Interviewer: The target is the UPF0231 protein YacL: MDYEFLRDITGVVKVRMSMGHEVVGHWFNEEVKENLALLDEVEQAAHALKGSERSWQRAGHEYTLWMDGEEVMVRANQLEFAGDEMEEGMNYYDEESLSLCGVEDFLQVVAAYRNFVQQK

The starting minibinder is: SLAAFFRGIRKAIMRMLRELIAKAQRFGATPADKELRRFLERLLLIYVELEAQQQEKDDAEQARQNN

In silico complex, binder last:
Amino acid sequence: MDYEFLRDITGVVKVRMSMGHEVVGHWFNEEVKENLALLDEVEQAAHALKGSERSWQRAGHEYTLWMDGEEVMVRANQLEFAGDEMEEGMNYYDEESLSLCGVEDFLQVVAAYRNFVQQK
Amino acid sequence: SLAAFFRGIRKAIMRMLRELIAKAQRFGATPADKELRRFLERLLLIYVELEAQQQEKDDAEQARQNN
């Protein structure tokens, strides 16, 4: 799972993930937005889940992060509305609605993002 | 134990769904392929939600037993 970070001209950090993991990048860009306290919460949850049968999730405004002791799923909240009527732009979210990765790979991205945000 | 066995089955189902979704995302180009991807994603979400509900029920049962 590959990733890159950049700051735009206004100083806003953006994350770009490799193909198949785009929604992970969207989660950083739309939910985290350099809020490192949110990442502390996610890392604490990941450590508490290690070796357990339990899962944990955090619903954001547009994306939900789910994980258990081994896996992370990031999904668009609108995916739950796939059964609802969508009159215009049907399926316009279909390529970027869900991404999956291992917890270890995800935590590596979290650590790298934290380091990037903290350097100025 | 039976608990460990069923835990293994659930993990295997989750992994299989993830692999199928990843293949459908990378190689599916037709409208039928996109429908299959959405079907698999909905199955995964249903399974995740059912496990979350079971976890909440177990937690509530534990709390009642402690009273």

Designer: Every structure and outcome here is a computer prediction, with nothing measured in a lab.

Interviewer: Binder Arg7 forms a salt bridge with target Glu53, and binder Leu45 lies against target Met73, Arg75 and Leu79. Any binding benefit from Arg7Tyr with Leu45Gln?

Designer: None, the pair is a predicted liability. No reliable pose emerges. Losing a charge pair or making a greasy contact polar could each be responsible.

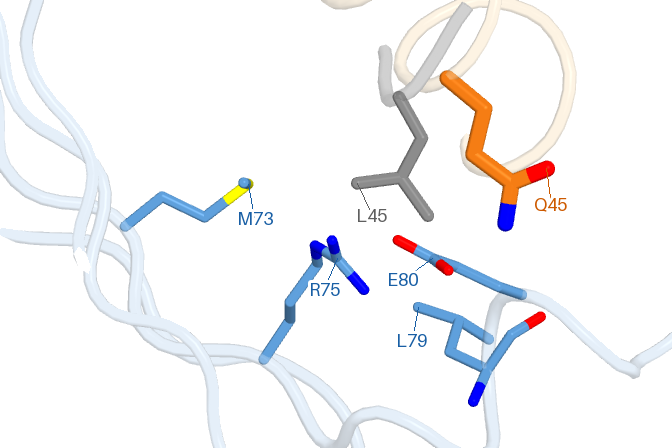
Leu45Gln, overlaid on the earlier pose near target Met73, Arg75 and Leu79, with the old side chain gray, the new orange and target residues blue. Throughout, dashed lines are the polar contacts of just the one model drawn; a bond that most other predictions lack is treated as absent in the text.

Interviewer: Gln25 hydrogen-bonds to target Leu98's backbone, Arg42 grazes target Leu79 and Glu80, and Gln55 contacts target Arg54 and Ser55's backbone. Do Gln25Val, Arg42Tyr and Gln55Leu make a weaker binder?

Designer: Yes, weaker in prediction, with no dependable placement. Valine and leucine cannot make the glutamines' side-chain hydrogen bonds, which may matter.

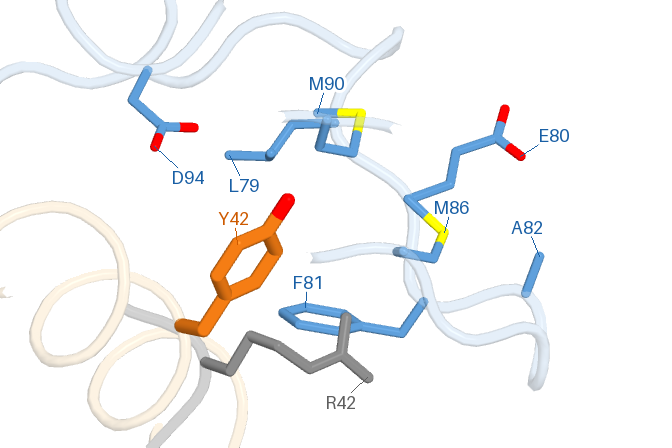
Arg42Tyr near target Leu79, Glu80 and Phe81.

Interviewer: Arg38 pairs with target Asp94. Does Arg38His, with Gln55Tyr beside target Arg54, push affinity up or down?

Designer: Down, computationally, and the pose is uncertain. Histidine is shorter and mostly uncharged, so the salt bridge probably suffers, though the tyrosine may contribute.

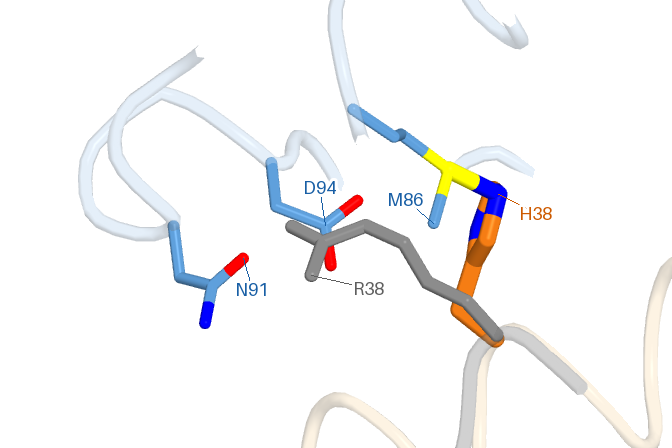
Arg38His near target Asn91 and Asp94.

Interviewer: Arg37 has no steady partner, Arg38 has target Asp94, and Leu44 rests on target Met73. Any benefit from Arg37Tyr, Arg38Ser and Leu44Glu?

Designer: No, a predicted loss, without a trustworthy pose. A charge against methionine is plausibly costly, as is giving up the salt bridge.

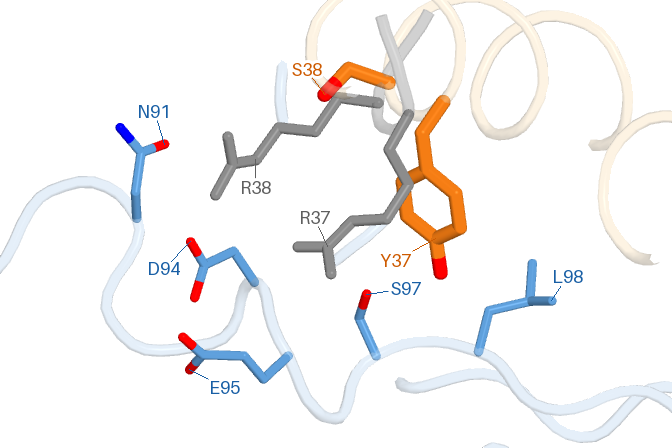
Arg37Tyr and Arg38Ser, overlaid on the earlier pose near target Asp94, Glu95 and Leu98.

Interviewer: Lys11 brushes target Glu53, Arg42 brushes target Leu79 and Glu80, and Asp59 pairs with target Arg54. Do Lys11Gln, Arg42Ser and Asp59Gly weaken binding?

Designer: Yes, in the model, which cannot place the binder confidently. All remove charges near complementary ones, and glycine may also loosen the helix.

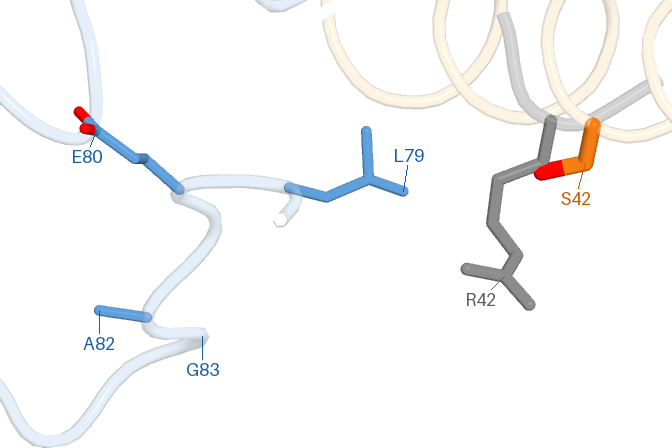
Arg42Ser near target Leu79 and Glu80.

Interviewer: Glu41 sits on target Leu98, and Val48 on target Trp66. Your opinion on Glu41Asp with Val48Ile: up or down?

Designer: Neither, it seems, for predicted affinity. Asp41 keeps its contact, Ile48 also reaches target Met73, and binder Arg37 bonds to target Leu98's backbone. These conservative substitutions appear tolerated, but the starting design remains the incumbent.

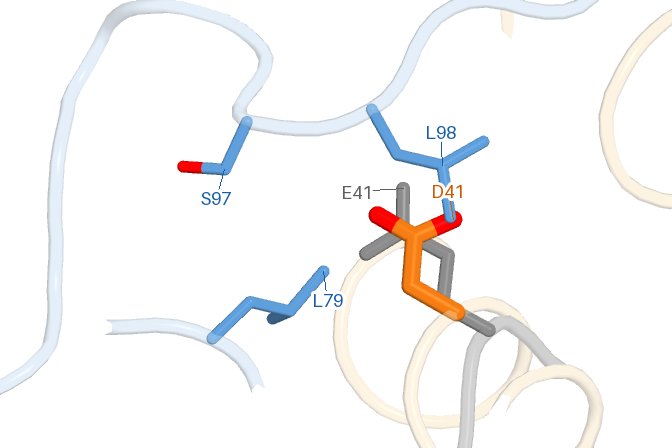
Glu41Asp near target Leu79, Ser97 and Leu98.

Interviewer: Binder Gln53 has no lasting contact, while Asp59 pairs with target Arg54. Any benefit from Gln53Glu and Asp59Glu?

Designer: None, they are a computed liability and leave the pose unresolved. Position 59 stays acidic, so perhaps its length matters, or the added charge at 53 does.

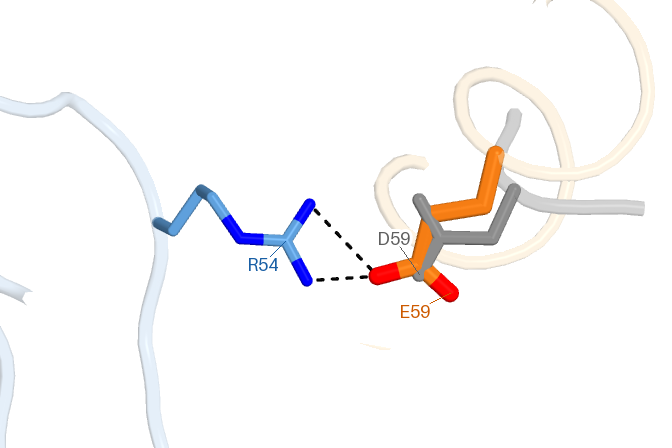
Asp59Glu near target Arg54.

Interviewer: Gln25 bonds to the backbone of target Leu98, and Glu41 leans on that same residue. Do Gln25Lys and Glu41Ala make the binder weaker?

Designer: No, far stronger by prediction, and this becomes the incumbent. The pose shifts. Lys25 lies along target Met19 and hydrogen-bonds to its backbone and to His21, while Ala41 only skims target Phe81 and Leu98. Binder Arg10 gains target Trp66 and a salt bridge to Asp68. A more positive binder may suit this acidic target, but neither substitution earns the credit alone.

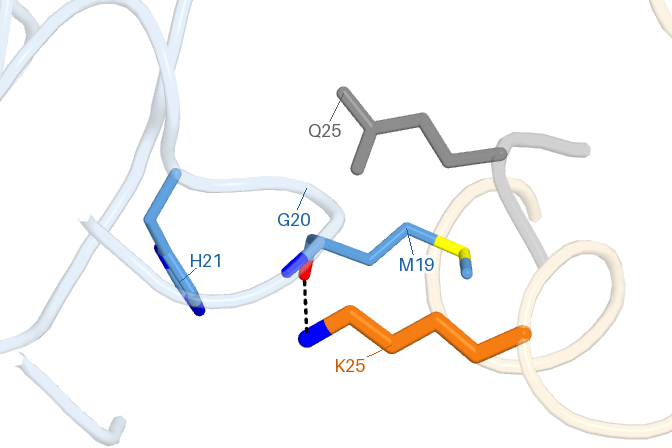
Gln25Lys near target Met19, Gly20 and His21, with the old binder overlaid on the new pose.

Interviewer: Now Met14 rests on target Trp66, Arg38 on target Phe81 and Ala82, and Ala41 is barely engaged. Do Met14Leu, Arg38Ala and Ala41Pro move affinity up or down?

Designer: Sharply down, as modelled. Leu14 touches target Trp66, Glu71 and Leu100, Ala38 meets Tyr92, and Pro41 meets Leu98. But the binder shifts, and its Lys25 loses the backbone bond. Proline may distort the second helix.

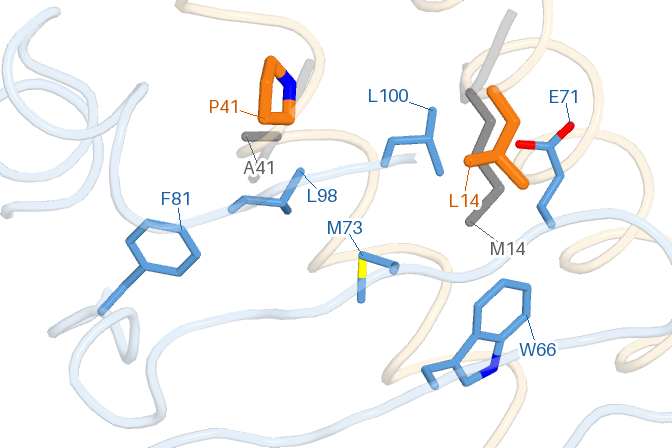
Met14Leu and Ala41Pro near target Trp66, Glu71, Leu98 and Leu100.

Interviewer: Arg10 holds target Trp66 and Asp68, and Arg42 lies on target Phe81. Any benefit from Arg10Gln with Arg42Lys?

Designer: None, a large predicted loss. Gln10 hardly reaches the tryptophan and Lys42 has no stable contact. Binder Arg7 swaps target Glu53 for Asp68, and binder Val48 leaves Trp66. Arginine at 10 probably helps by both covering the ring and pairing with the acid.

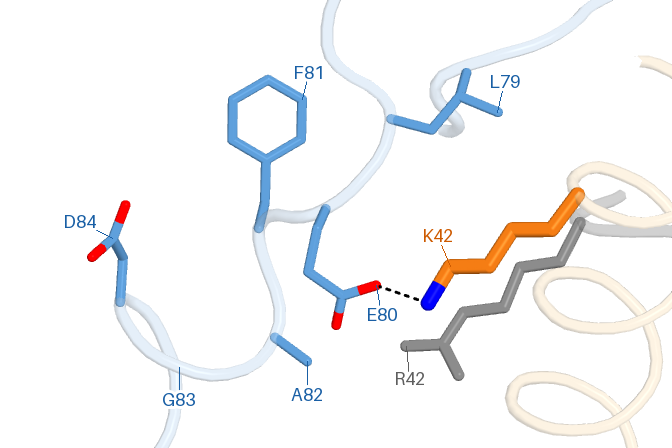
Arg42Lys near target Leu79, Glu80 and Phe81.

Interviewer: Arg18 pairs with target Glu71 and contacts Leu100 and Cys101. Ile21 grazes target Gly20, and Glu56 is unengaged. Do Arg18Gln, Ile21Val and Glu56Ala weaken binding?

Designer: No, predicted binding is stronger, giving a new incumbent. Gln18 hydrogen-bonds to target Glu71 and keeps Leu100, Val21 skims Met19 and Gly20, and Ala56 stays free. Binder Leu44 gains target Leu98. Smaller side chains may let the helices settle better.

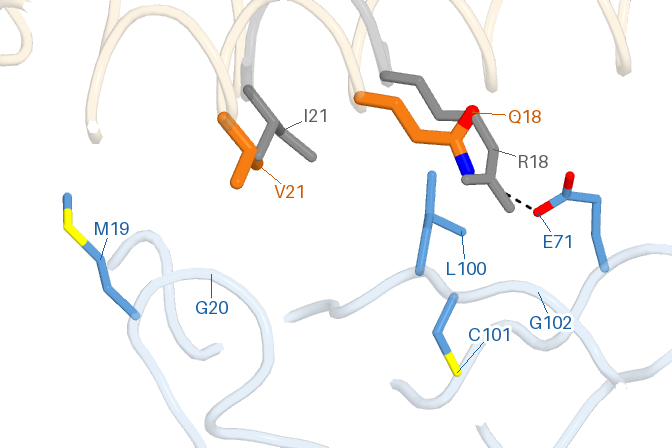
Arg18Gln and Ile21Val near target Gly20, Glu71 and Leu100.

Interviewer: Arg38 now lacks a steady partner, while Leu45 still covers target Met73, Arg75 and Leu79. Up or down with Arg38Lys and Leu45Asn?

Designer: Far down, in prediction. Lys38 is also unengaged, and Asn45 only brushes the target. As with glutamine earlier, a polar residue at 45 seems ill suited to this greasy patch.

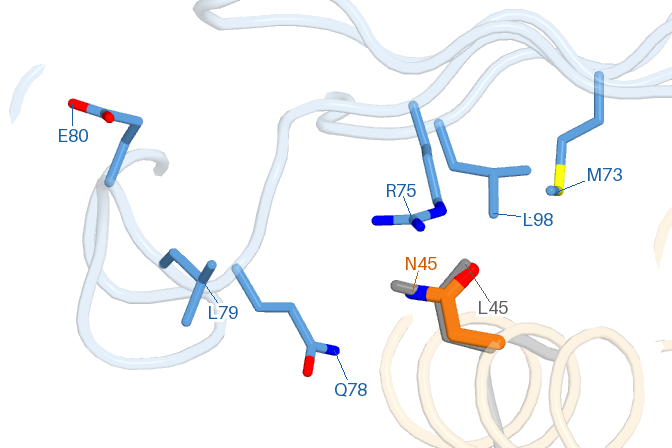
Leu45Asn near target Met73, Arg75 and Leu79.

Interviewer: Met14 now spans target Trp66, Glu71 and Leu100, and Val21 skims target Met19 and Gly20. Any benefit from Met14Asp and Val21Glu?

Designer: None, a severe computed liability. Glu21 bonds to target His21, but Asp14 scarcely touches Leu100, and binder Lys25 releases target Met19. A short acid probably cannot replace methionine's packing, especially beside a glutamate.

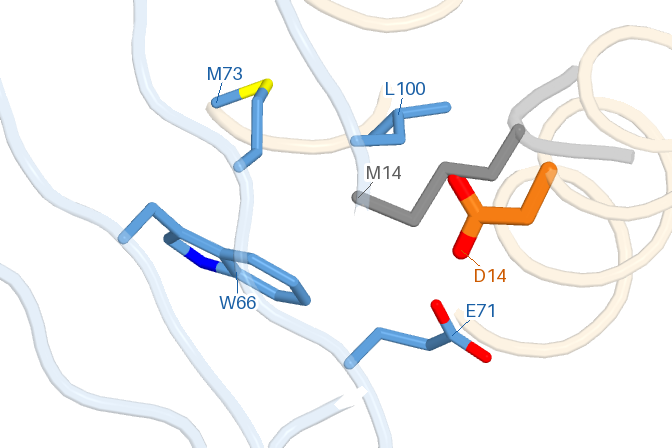
Met14Asp near target Trp66, Glu71 and Leu100.

Interviewer: Neither Glu35 nor Arg38 holds the target steadily. Do Glu35Gln and Arg38Gln weaken the binder?

Designer: No, predicted binding is about unchanged, and the incumbent stays. Gln35 remains free, Gln38 meets target Tyr93, and binder Leu44 loses target Leu98. Both substituted positions look peripheral in this pose.

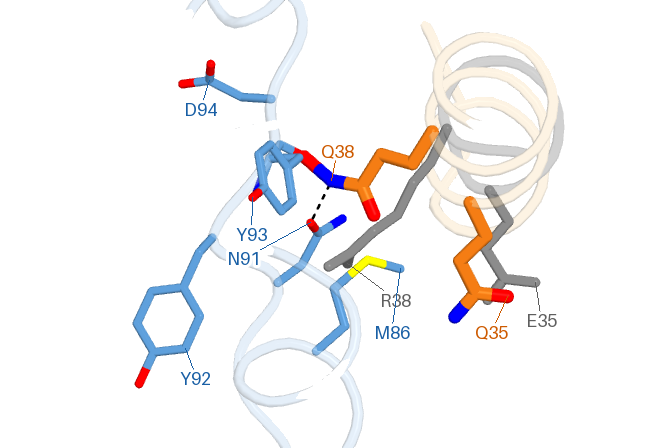
Arg38Gln and Glu35Gln near target Tyr92, Tyr93 and Asp94.

Interviewer: At those same unengaged positions, do Glu35Arg and Arg38Tyr push affinity up or down?

Designer: Neither, by the computation, so they are not kept. Arg35 finds no partner, while Tyr38 lies against target Leu79, Tyr92 and Asp94. Extra contact at the rim apparently need not help.

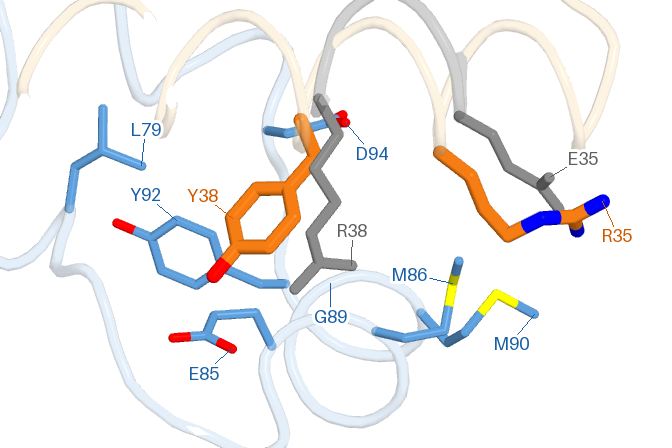
Arg38Tyr and Glu35Arg near target Leu79, Tyr92 and Asp94.

Interviewer: Leu17 rests on target Leu100, and Ala24 grazes target Met19. Any benefit from Leu17Arg with Ala24Pro?

Designer: None, a predicted setback. Arg17 reaches target Glu96 and Leu98, and Pro24 loses contact. The pose shifts, and binder Gln18 and Lys25 lose hydrogen bonds. The new salt bridge may not repay lost packing and a proline-strained helix.

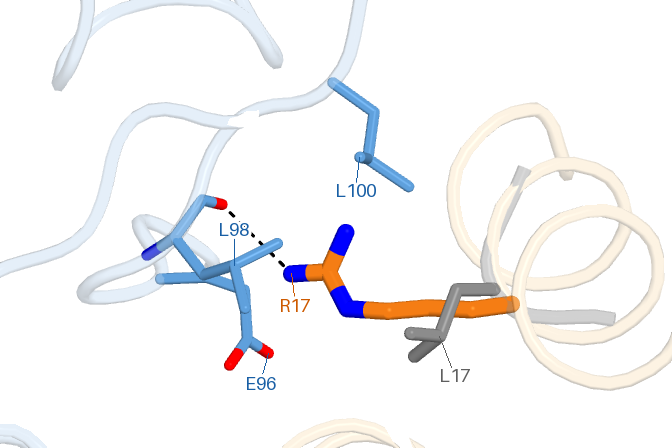
Leu17Arg near target Glu96, Leu98 and Leu100, with the old binder overlaid on the new pose.

Interviewer: Lys25 holds target Met19, Ala41 skims target Leu98, and Arg42 is now free. Do Lys25Gln, Ala41Glu and Arg42Gln weaken binding?

Designer: No, modelled binding is about the same, and the incumbent stands. Gln25 keeps the bond to target Met19's backbone, Glu41 touches Leu98 despite nearby Glu96, and Gln42 stays free. This reverses the earlier large step's substitutions, so neither seems essential in this background.

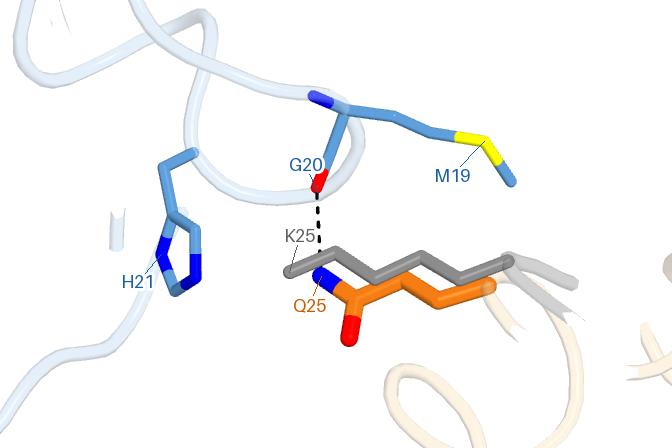
Lys25Gln near target Met19, Gly20 and His21.

Interviewer: Ala24 is just touching target Met19, and Glu35 has no partner. Up or down with Ala24Leu and Glu35Gly?

Designer: Steeply down in prediction, with no credible pose. Leucine may crowd the target's loop, or glycine may destabilize the binder's helix.

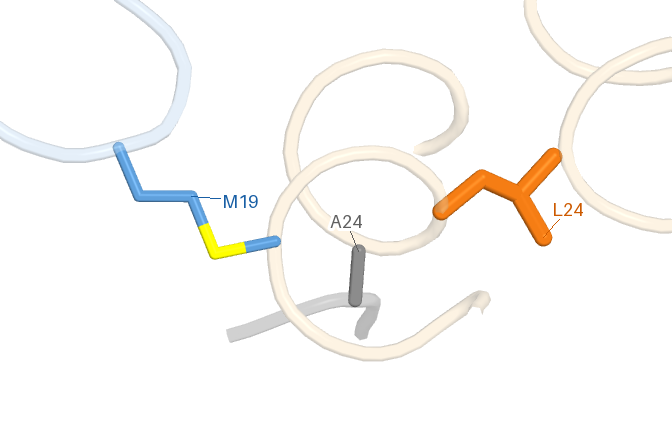
Ala24Leu, overlaid on the earlier pose near target Met19.

Interviewer: Arg10 and Val48 both contact target Trp66, Arg10 also pairs with Asp68, and Arg38 is free. Any benefit from Arg10Val, Arg38Phe and Val48Phe?

Designer: None, a heavy predicted loss in a different pose. Val10 disengages, Phe38 grazes target Phe81 and Gly83, and Phe48 moves to Gln57, Met73 and Arg75. Abandoning the tryptophan is a likely cause.

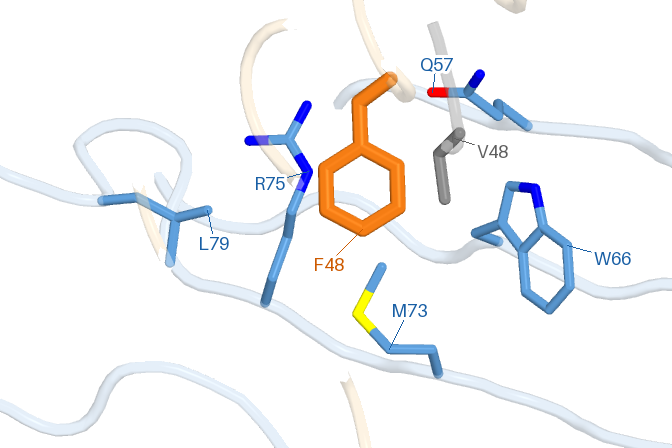
Val48Phe near target Gln57, Trp66, Met73 and Arg75.

Interviewer: Which design comes out best?

Designer: The one carrying Arg18Gln, Ile21Val, Gln25Lys, Glu41Ala and Glu56Ala. It is predicted to bind far better than the start, with a confident interface: SLAAFFRGIRKAIMRMLQELVAKAKRFGATPADKELRRFLARLLLIYVELEAQQQAKDDAEQARQNN

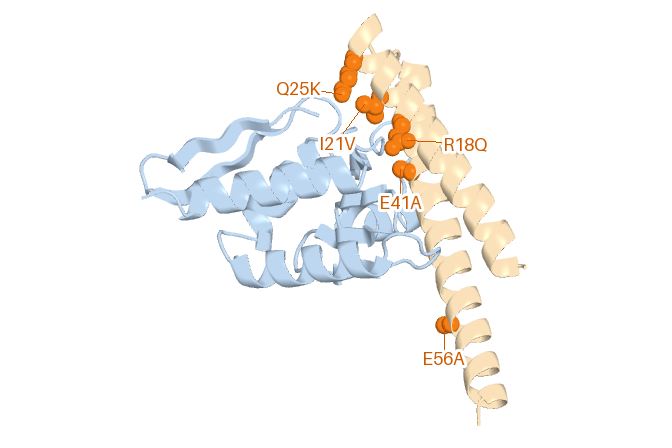
The final complex, with the target pale blue, the binder pale orange and side chains that differ from the start as orange spheres.

Interviewer: What does this target want from a binder?

Designer: The predictions favor hydrophobic side chains over its strands: binder Met14 and Val48 on target Trp66, Leu17 on Leu100, and Leu44 and Leu45 on Met73. Around them, they favor complementary charges: binder Arg10 with target Asp68, Arg7 and Lys11 with Glu53, and Asp59 with Arg54. Binder Gln18 supplies a hydrogen bond to target Glu71, and lysine or glutamine at 25 supplies one to Met19's backbone. Binder positions 35 and 38 accept several side chains.

They disfavor short polar or acidic residues in the hydrophobic core, losing Arg10, bulk at 24 or 48, and proline or glycine in the helices. Since substitutions always come in groups, each individual preference is an inference.